The target is a bacterial acylphosphatase: MEDNTKIKVIISGRVQGVFYRAHTKDEADRLDIKGYVKNLPNGCVEAVFQGQAKAVSQMTDWCRKGPGAARVDHVLAEKIKKLSEYKDFEIRY

The starting antibody Fv, numbered sequentially along its heavy (H:) and light (L:) chains, with unprefixed residues belonging to the target: VH: EVQLVQSGAEVKKPGESLRISCKGSGYTFTNSWIEWVRQMPGKGLEWMGDIRLSNSYATYSPSFQGHVTISADKSISTAYLQWSSLKASDTAMYYCARLGPLYTNSFEYWGQGTLVTVSS VL: DIVMTQTPLSLPVTPGEPASISCKSSQSLAYNEDVEDNLTWYLQKPGQSPQLLIYWAEDRASGVPDRFSGSGSGTDFTLKISRVEAEDVGVYYCQNTASLPFTFGQGTKLEIK

The two are predicted to dock like this:
């Protein structure tokens, strides 16, 4: 499938140590999204979502909710210009 | 269709309290953030802060921190903007807005505005 | 806070002619060369709520005519109207949507002269 969009998000709040990355991967796989999710040293979570525009929109919308244990304060989205291919969606450390 | 419907215009005196509302309808809003924007008479737009409806977590622009309270009732998809003691300088149009499913930080949907007039 | 500065603040235009509005940010609205500049444009027509025109500096929102175009990068952005129509009258705002707080420019009032 030809990639339609690639978005980077920075998720702030109580989002580390609550299985945020694992749930993000589950949802990304369900939506056929490639990219990654990782914890940042500042306590935020960073993710990249690559896929069809509708799927990426749904994924970003999910990030604003997060898993039940998380408290999402804000999600900041950035469109990525650079065209690169991700084979799957991975959790990065 | 996505709609944000705000409460009606208000005429108040200094020192009175006020709570105005913004009710969302249409597509699923329970995971949404509602943004509040002030427009003083003849002036531009000012971002005041926002709230995540699902958990009522509010963030504020530094300029508005401590001056207003943003709250929500997720069971009726409604956000609130509240003053405990209005000042004449609070006279303004107040808009609510929502980040869209465009996966952007842009304000895609806007309420019709609530005019608040505070005068002696 | 990122300060957004628009010029001009008032823009009288003859119908059918082009218009151009500048927006400058006090800090870059792009994290690096690999991301789009997160700059948003709105139009507030007389007596109406603002409406989204352009997001990510260059992408037109749904239903926005192609006579509207956004450009620029880093700290310097431009909104252009290739051929102004009477319905384009109103106040144009740029907004930092890259980081909190989401500050607006002062607005540019476009009028028919």
């Amino acid at each position: 499938m030809e990639d339609n969009t690639k978005i980077k998000v920075i998720i702030s709040g109580r989002v580390q140590g609550v299985f945020y990355r694992a749930h993000t991967k589950d949802e990304a796989d369900r939506l056929d999204i490639k990219g990654y999710v990782k914890n940042l040293p500042n306590g935020c979570v960073e993710a990249v979502f690559q896929g069809q525009a509708k799927a990426v929109s749904q994924m970003t919308d999910w990030c604003r909710k997060g898993p039940g244990a998380a408290r999402v304060d804000h999600v900041l989205a950035e469109k990525i210009k650079k065209l690169s291919e991700y084979k799957d969606f991975e959790i990065r450390y | 269709e996505v709609q944000l419907v705000q409460s009606g215009a208000e005429v108040k005196k200094p020192g009175e309290s006020l709570r105005i509302s913004c009710k969302g309808s249409g597509y699923t809003f329970t995971n949404s953030w509602i943004e509040w924007v002030r427009q003083m008479p003849g002036k531009g737009l000012e971002w005041m802060g926002d709230i995540r409806l699902s958990n009522s977590y509010a963030t504020y622009s530094p300029s508005f921190q401590g001056h207003v309270t943003i709250s929500a009732d997720k069971s009726i998809s409604t956000a609130y903007l509240q003053w405990s003691s209005l000042k004449a300088s609070d006279t303004a149009m107040y808009y609510c807005a929502r980040l869209g499913p465009l996966y952007t930080n842009s304000f895609e949907y806007w309420g019709q505005g609530t005019l608040v007039t505070v005068s002696s | 806070d990122i300060v957004m500065t628009q010029t001009p603040l008032s823009l009288p235009v003859t119908p059918g002619e082009p218009a151009s509005i500048s927006c400058k940010s006090s800090q870059s609205l792009a994290y690096n060369e690999d991301v789009e500049d997160n700059l948003t444009w709105y139009l507030q027509k007389p007596g109406q709520s603002p409406q989204l025109l352009i997001y990510w500096a260059e992408d037109r929102a749904s239903g926005v005519p192609d006579r509207f175009s956004g450009s620029g990068s880093g700290t310097d952005f431009t909104l252009k109207i290739s051929r102004v129509e009477a319905e384009d009258v109103g106040v144009y705002y740029c907004q930092n949507t890259a980081s909190l707080p989401f500050t607006f420019g002062q607005g540019t009032k476009l009028e028919i002269k």

All structures and effects described here come from computation, and none has been measured in an experiment.

The first mutant combines H:W33N in CDR-H1 with H:Y103V in CDR-H3. The tryptophan lies against R64, D73 and H74, and the tyrosine against I7 and S57. The mutant is predicted to bind much more tightly and becomes the template. H:N33 only grazes H74, while H:V103 nestles among I7 and the helix residues V56, S57 and T60. A compact, branched side chain probably fits this largely nonpolar patch better than a ring, though either mutation could be responsible.

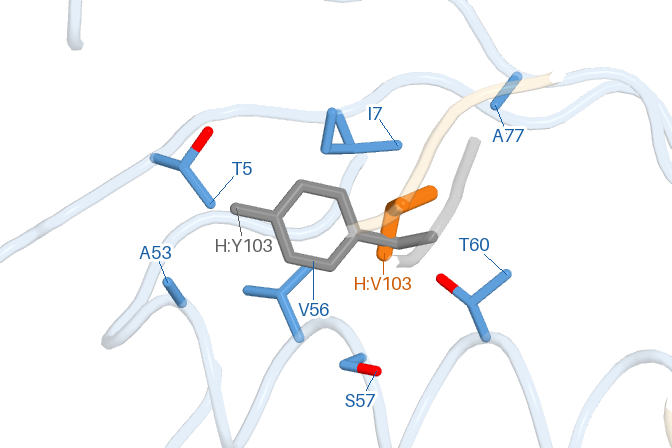
H:Y103V beside I7, V56, S57 and T60, with the old side chain gray, the new one orange and the target's residues blue. In every panel, a dashed line is a polar contact in that particular model; the text goes by what most predictions agree on, which may be fewer bonds.

Next come H:N105E, L:Y31T and L:L100D. H:N105 in CDR-H3 hydrogen-bonds to the A77 backbone, L:Y31 in CDR-L1 brushes E78, and L:L100 in CDR-L3 rests on H74. The modelled interface deteriorates sharply. L:T31 gains a hydrogen bond to E78, but H:E105 loses A77 and L:D100 has no lasting contact. Charged groups may be poor substitutes for an amide and a nonpolar side chain along this strand.

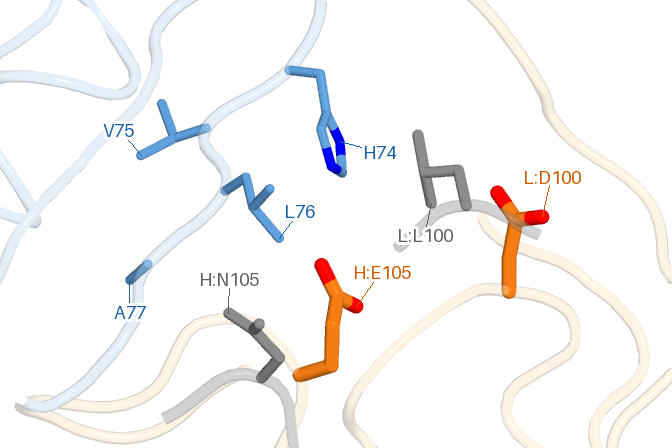
H:N105E and L:L100D near H74, L76 and A77.

H:S54G and H:L99F alter residues in CDR-H2 and CDR-H3 that just reach R64, while H:V103A trims the valine on the I7 patch. The combination is computed to be strongly unfavorable. H:G54 loses touch, and H:F99 bonds to R64 through its backbone. H:A103 retains only S57, so alanine is probably too small to fill the patch.

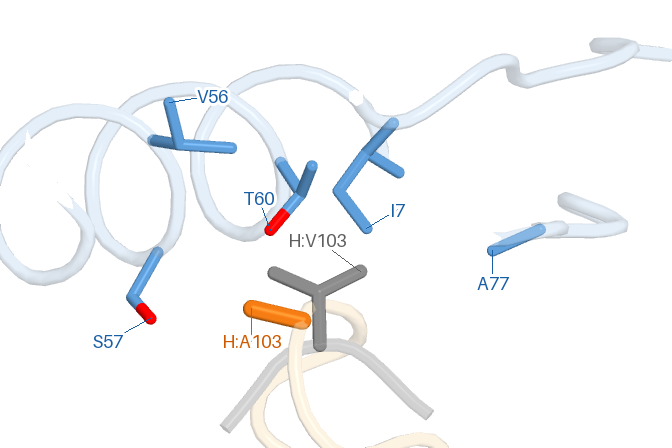
H:V103A facing I7, V56, S57 and T60.

H:N55M replaces a CDR-H2 residue bonded to the V72 backbone. With it come L:D34M and L:V35W in CDR-L1, where the aspartate pairs backbone to backbone with K81 and the valine touches I80. This mutant is far less likely to bind, by the model, which cannot place it reliably on the target. Methionine cannot reproduce the amide's hydrogen bond, but without a dependable structure the cause is uncertain.

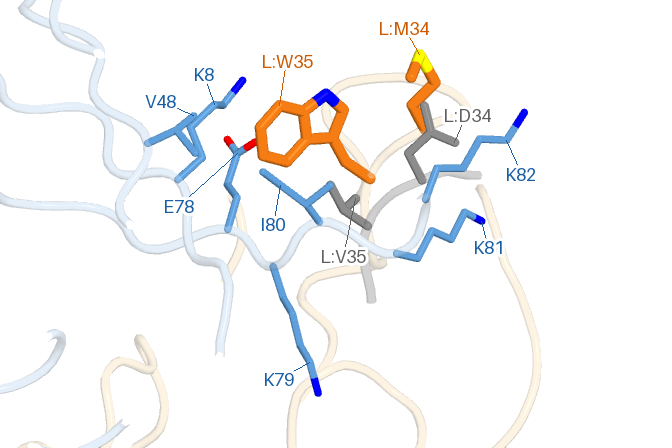
L:V35W and L:D34M near K79, I80 and K81.

In the template, H:D50 in CDR-H2 hydrogen-bonds to H74, L:Y31 skims E78, and L:D59 in CDR-L2 forms a salt bridge with K79. With H:D50Y, L:Y31I and L:D59H, the antibody is predicted to bind much worse. No trustworthy complex emerges. Removing both acids from their polar partners is a plausible cause.

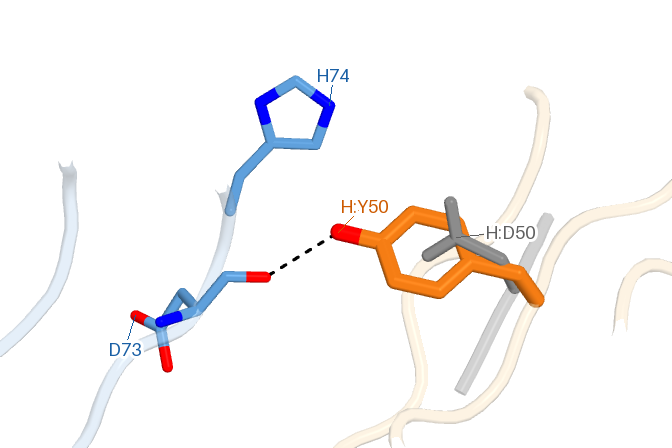
H:D50Y next to D73 and H74.

H:N55I, L:V35L and L:L100V change the residues touching the V72 backbone, I80 and H74, respectively. Predicted binding is far weaker, and the binding mode is again unresolved. The two light-chain swaps are conservative, so suspicion falls on the second loss of the H:N55 amide.

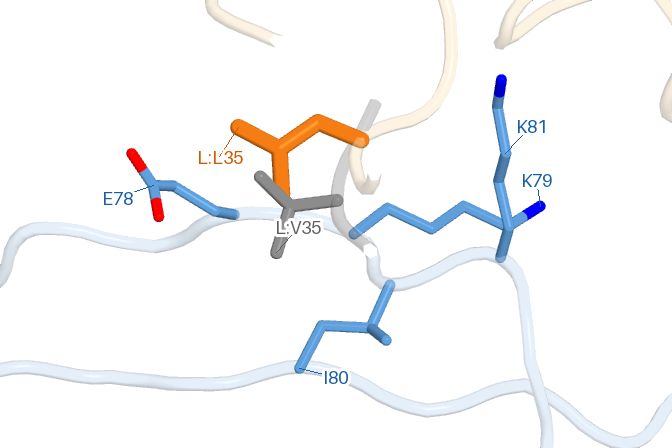
L:V35L beside E78, K79 and I80.

H:N31D alters a CDR-H1 residue that hydrogen-bonds to D61, and L:L100V again shortens the leucine on H74. The pair is computed to be highly unfavorable. L:V100 still reaches H74, but H:D31 leaves D61 and only skims R64 and K65. Repulsion between the two aspartates is a likely explanation.

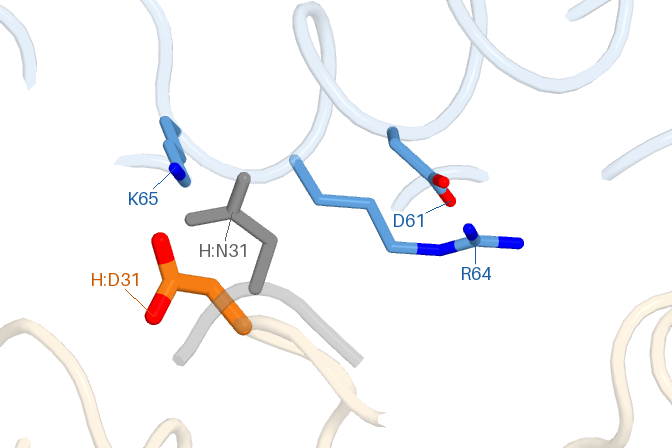
H:N31D near D61, R64 and K65.

H:D50I, H:N105S and L:Y31S replace the partners of H74 and the A77 backbone, plus the tyrosine at the edge of E78. This mutant is predicted to bind more weakly. L:S31 hydrogen-bonds to E78, but neither H:I50 nor H:S105 keeps a stable contact. As with L:T31, a new peripheral bond apparently fails to repay losses nearer the center.

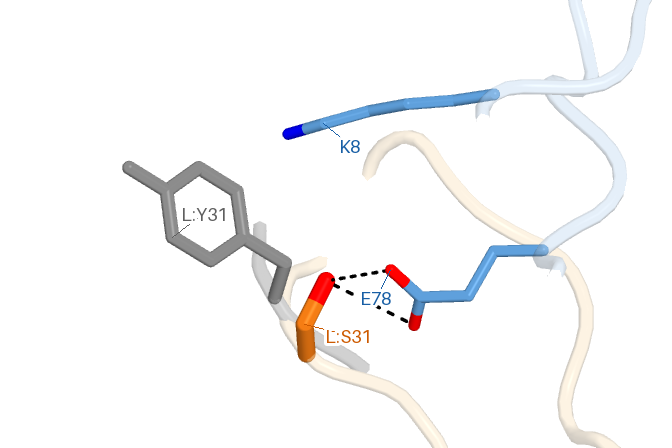
L:Y31S with K8 and E78.

H:N33H enlarges the residue that grazes H74, and H:Y57K removes a CDR-H2 ring lying on R71 and D73. The model finds binding much less likely and settles on no reliable arrangement. Lysine may be repelled by R71, or a ring at heavy position 33 may crowd the interface, but both ideas are conjecture.

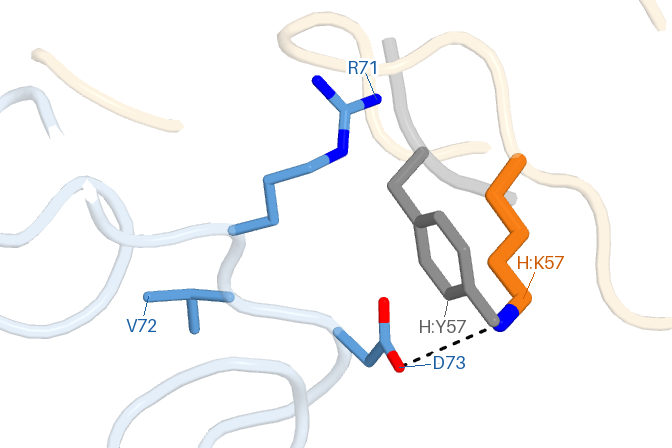
H:Y57K near R71, V72 and D73.

H:D50Y and H:R52Y put tyrosines into CDR-H2, replacing the aspartate bonded to H74 and an arginine bonded to the backbones of R64, V72 and D73. The modelled interface deteriorates greatly. H:Y50 bonds to H74 and the D73 backbone, and H:Y52 to the V75 backbone. Elsewhere, however, H:N31 releases D61, and H:N105 and L:N38 both release A77. The bulky rings may shift the antibody out of position.

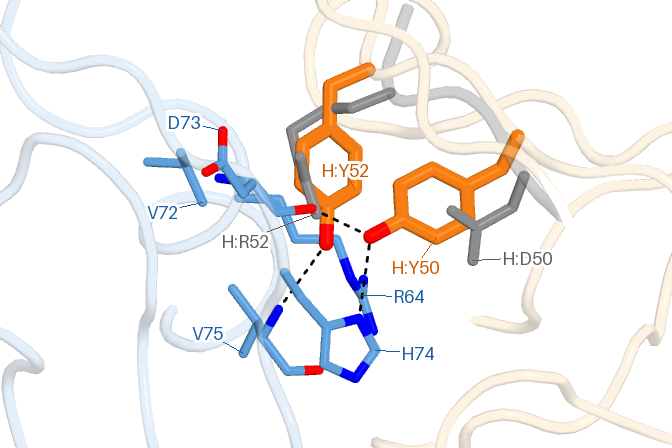
H:R52Y and H:D50Y among R64, V72, D73, H74 and V75.

H:R52N shortens that same arginine, H:Y57H changes the ring on R71 and D73, and H:L99W enlarges the leucine that brushes R64. The mutant is predicted to bind worse. H:N52 keeps the R64 and V72 backbone bonds, H:H57 adds a bond to D73, and H:W99 meets L76. Meanwhile H:V103 slips off V56 and S57, perhaps because the tryptophan displaces CDR-H3.

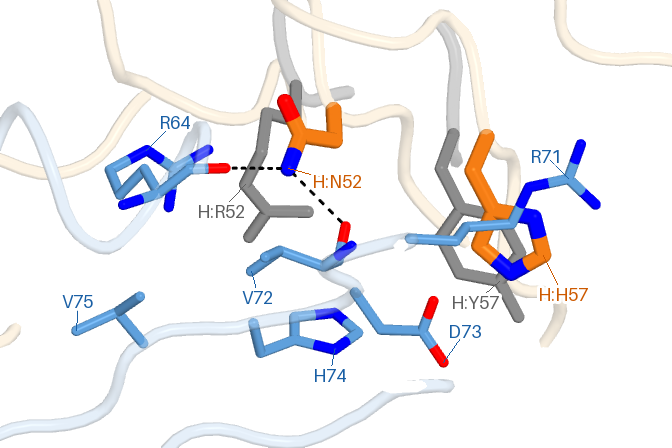
H:R52N and H:Y57H near R64, R71, V72 and D73.

L:D34E, L:V35L and L:E36D rework a stretch of CDR-L1. The two acids pair with the backbones of K81 and K79, and the valine between them touches I80. Although conservative, the changes are computed to be very unfavorable, and the complex cannot be modelled with confidence. The lengths of the acidic side chains may matter to the loop's shape.

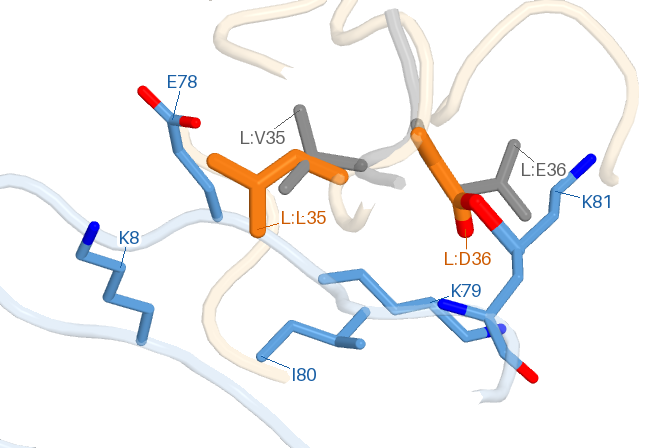
L:V35L and L:E36D along K79, I80 and K81.

H:S54E and L:S99M lengthen serines in CDR-H2 and CDR-L3 that lightly touch R64 and L76. The result is predicted to bind far more weakly. Neither new side chain finds a steady partner, despite the basic residues near H:E54. H:R52 loses its D73 bond and H:Y57 leaves R71, suggesting a disturbed CDR-H2.

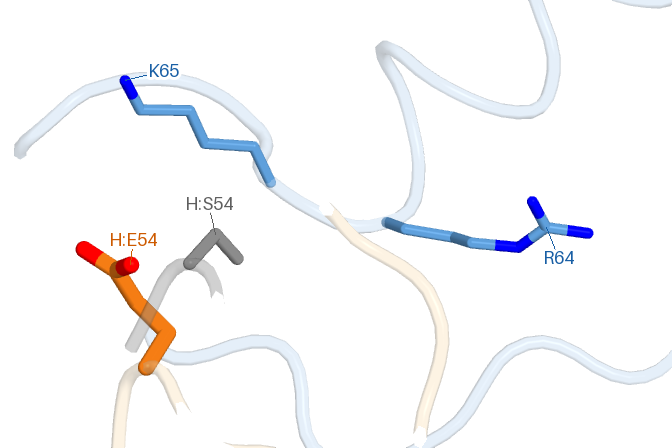
H:S54E near R64 and K65.

H:R52N and L:V35L are now tried together, replacing the arginine on the R64, V72 and D73 backbones and the valine on I80. The modelled interface improves, and this mutant becomes the template. H:N52 keeps the R64 and V72 bonds, L:L35 reaches E78 as well as I80, and H:N31 trades its D61 bond for one to R64. A neutral amide may suit the surroundings of R64 better than another positive charge, and leucine covers more of the strand. Both mutations appeared in weaker mutants, so a poor combination need not condemn each member.

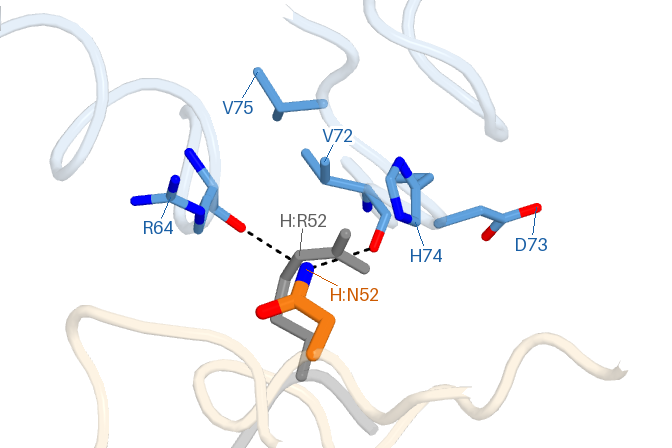
H:R52N facing R64, V72 and D73.

H:Y57H revisits the ring on R71 and D73, alongside H:L102I at a CDR-H3 position with no persistent contact. This mutant is less likely to bind, by the model. H:H57 bonds to D73 but leaves R71. H:I102 moves onto I7, V56, T60 and A77, while H:V103 loses I7, V56 and S57. The neighbors seem to compete for one patch, which valine at 103 may fill better.

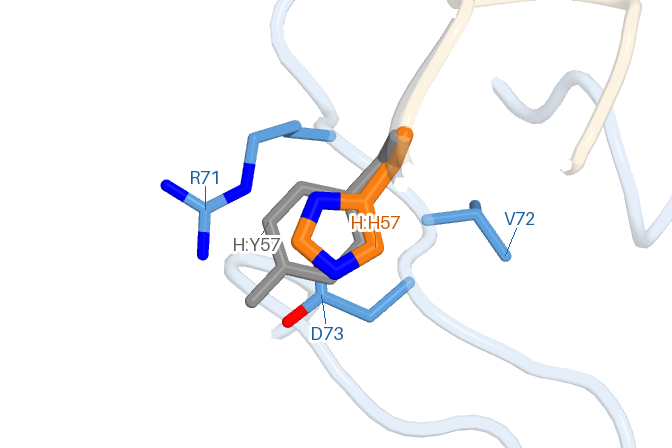
H:Y57H beside R71, V72 and D73.

H:S32H changes a CDR-H1 serine that skims R64, H:Y57H again replaces the tyrosine on R71 and D73, and L:L35Y replaces the leucine on E78 and I80. The mutant is predicted to bind more tightly and is adopted as the template. H:H32 only brushes D61 and R64, and H:H57 bonds to D73. L:Y35 keeps E78 and I80 and extends to K8, with which it forms a hydrogen bond, although the L:D59 salt bridge to K79 disappears. A ring tipped with a hydroxyl plausibly suits this mixed surface, but its contribution is not isolated.

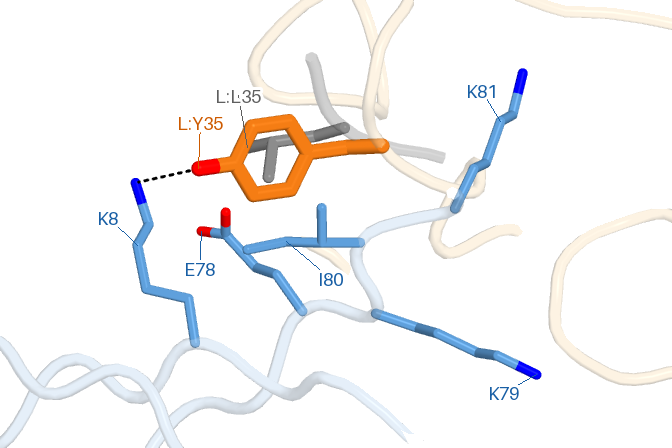
L:L35Y with K8, E78 and I80.

H:D50Q neutralizes the acid bonded to H74, and L:Y35I replaces the tyrosine spanning K8, E78 and I80. The pair is computed to be strongly unfavorable. H:Q50 merely grazes H74, L:I35 retains only E78, and L:F102 comes off H74. Both positions lose their hydrogen bonds, and either loss could explain the decline.

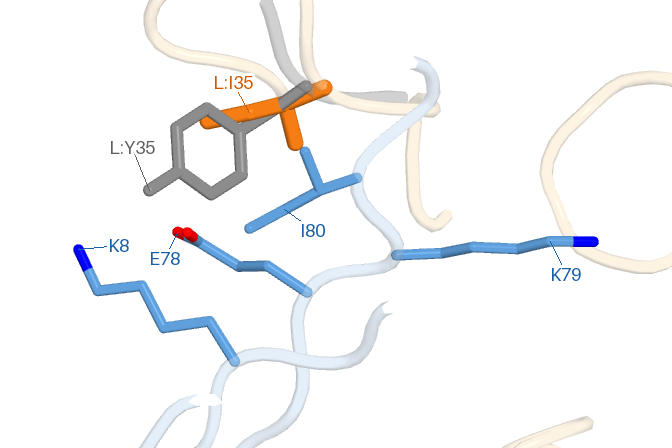
L:Y35I near K8, E78 and I80.

The best design overall carries H:S32H, H:W33N, H:R52N, H:Y57H, H:Y103V and L:V35Y. It has a confidently modelled interface and is predicted to bind much better than the starting antibody: VH: EVQLVQSGAEVKKPGESLRISCKGSGYTFTNHNIEWVRQMPGKGLEWMGDINLSNSHATYSPSFQGHVTISADKSISTAYLQWSSLKASDTAMYYCARLGPLVTNSFEYWGQGTLVTVSS VL: DIVMTQTPLSLPVTPGEPASISCKSSQSLAYNEDYEDNLTWYLQKPGQSPQLLIYWAEDRASGVPDRFSGSGSGTDFTLKISRVEAEDVGVYYCQNTASLPFTFGQGTKLEIK

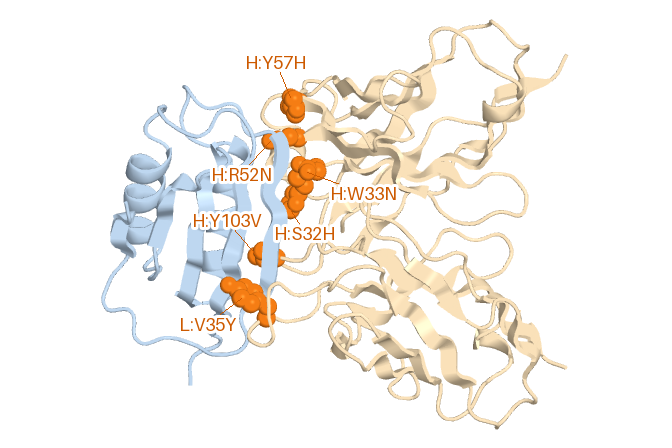
The final complex, with the target pale blue, the antibody pale orange and the side chains that differ from the start as orange spheres.

Against this target, the predictions favor a compact nonpolar side chain, valine at H:103, on the patch formed by I7, V56, S57 and T60. They favor short polar groups nearby: asparagines at H:52 and H:55 for the R64 and V72 backbones, asparagines at H:105 and L:38 for the A77 backbone, a neutral H:N31 beside D61, and H:D50 for H74. Histidine at H:57 can bond to D73, though it appears in weaker mutants too. In the light chain, the model prefers L:D34 and L:E36 left in place to pair with the K81 and K79 backbones, tyrosine at L:35 across K8, E78 and I80, and nonpolar L:L100 and L:F102 around H74 and L76.

The predictions disfavor mutants that replace H:D50, put an acid beside D61, add bulky rings at H:50, H:52 or H:99, or draw H:V103 off its patch. Because every mutant combines several mutations, these preferences are inferences, but new contacts seldom help in the model when they come at the expense of these central ones.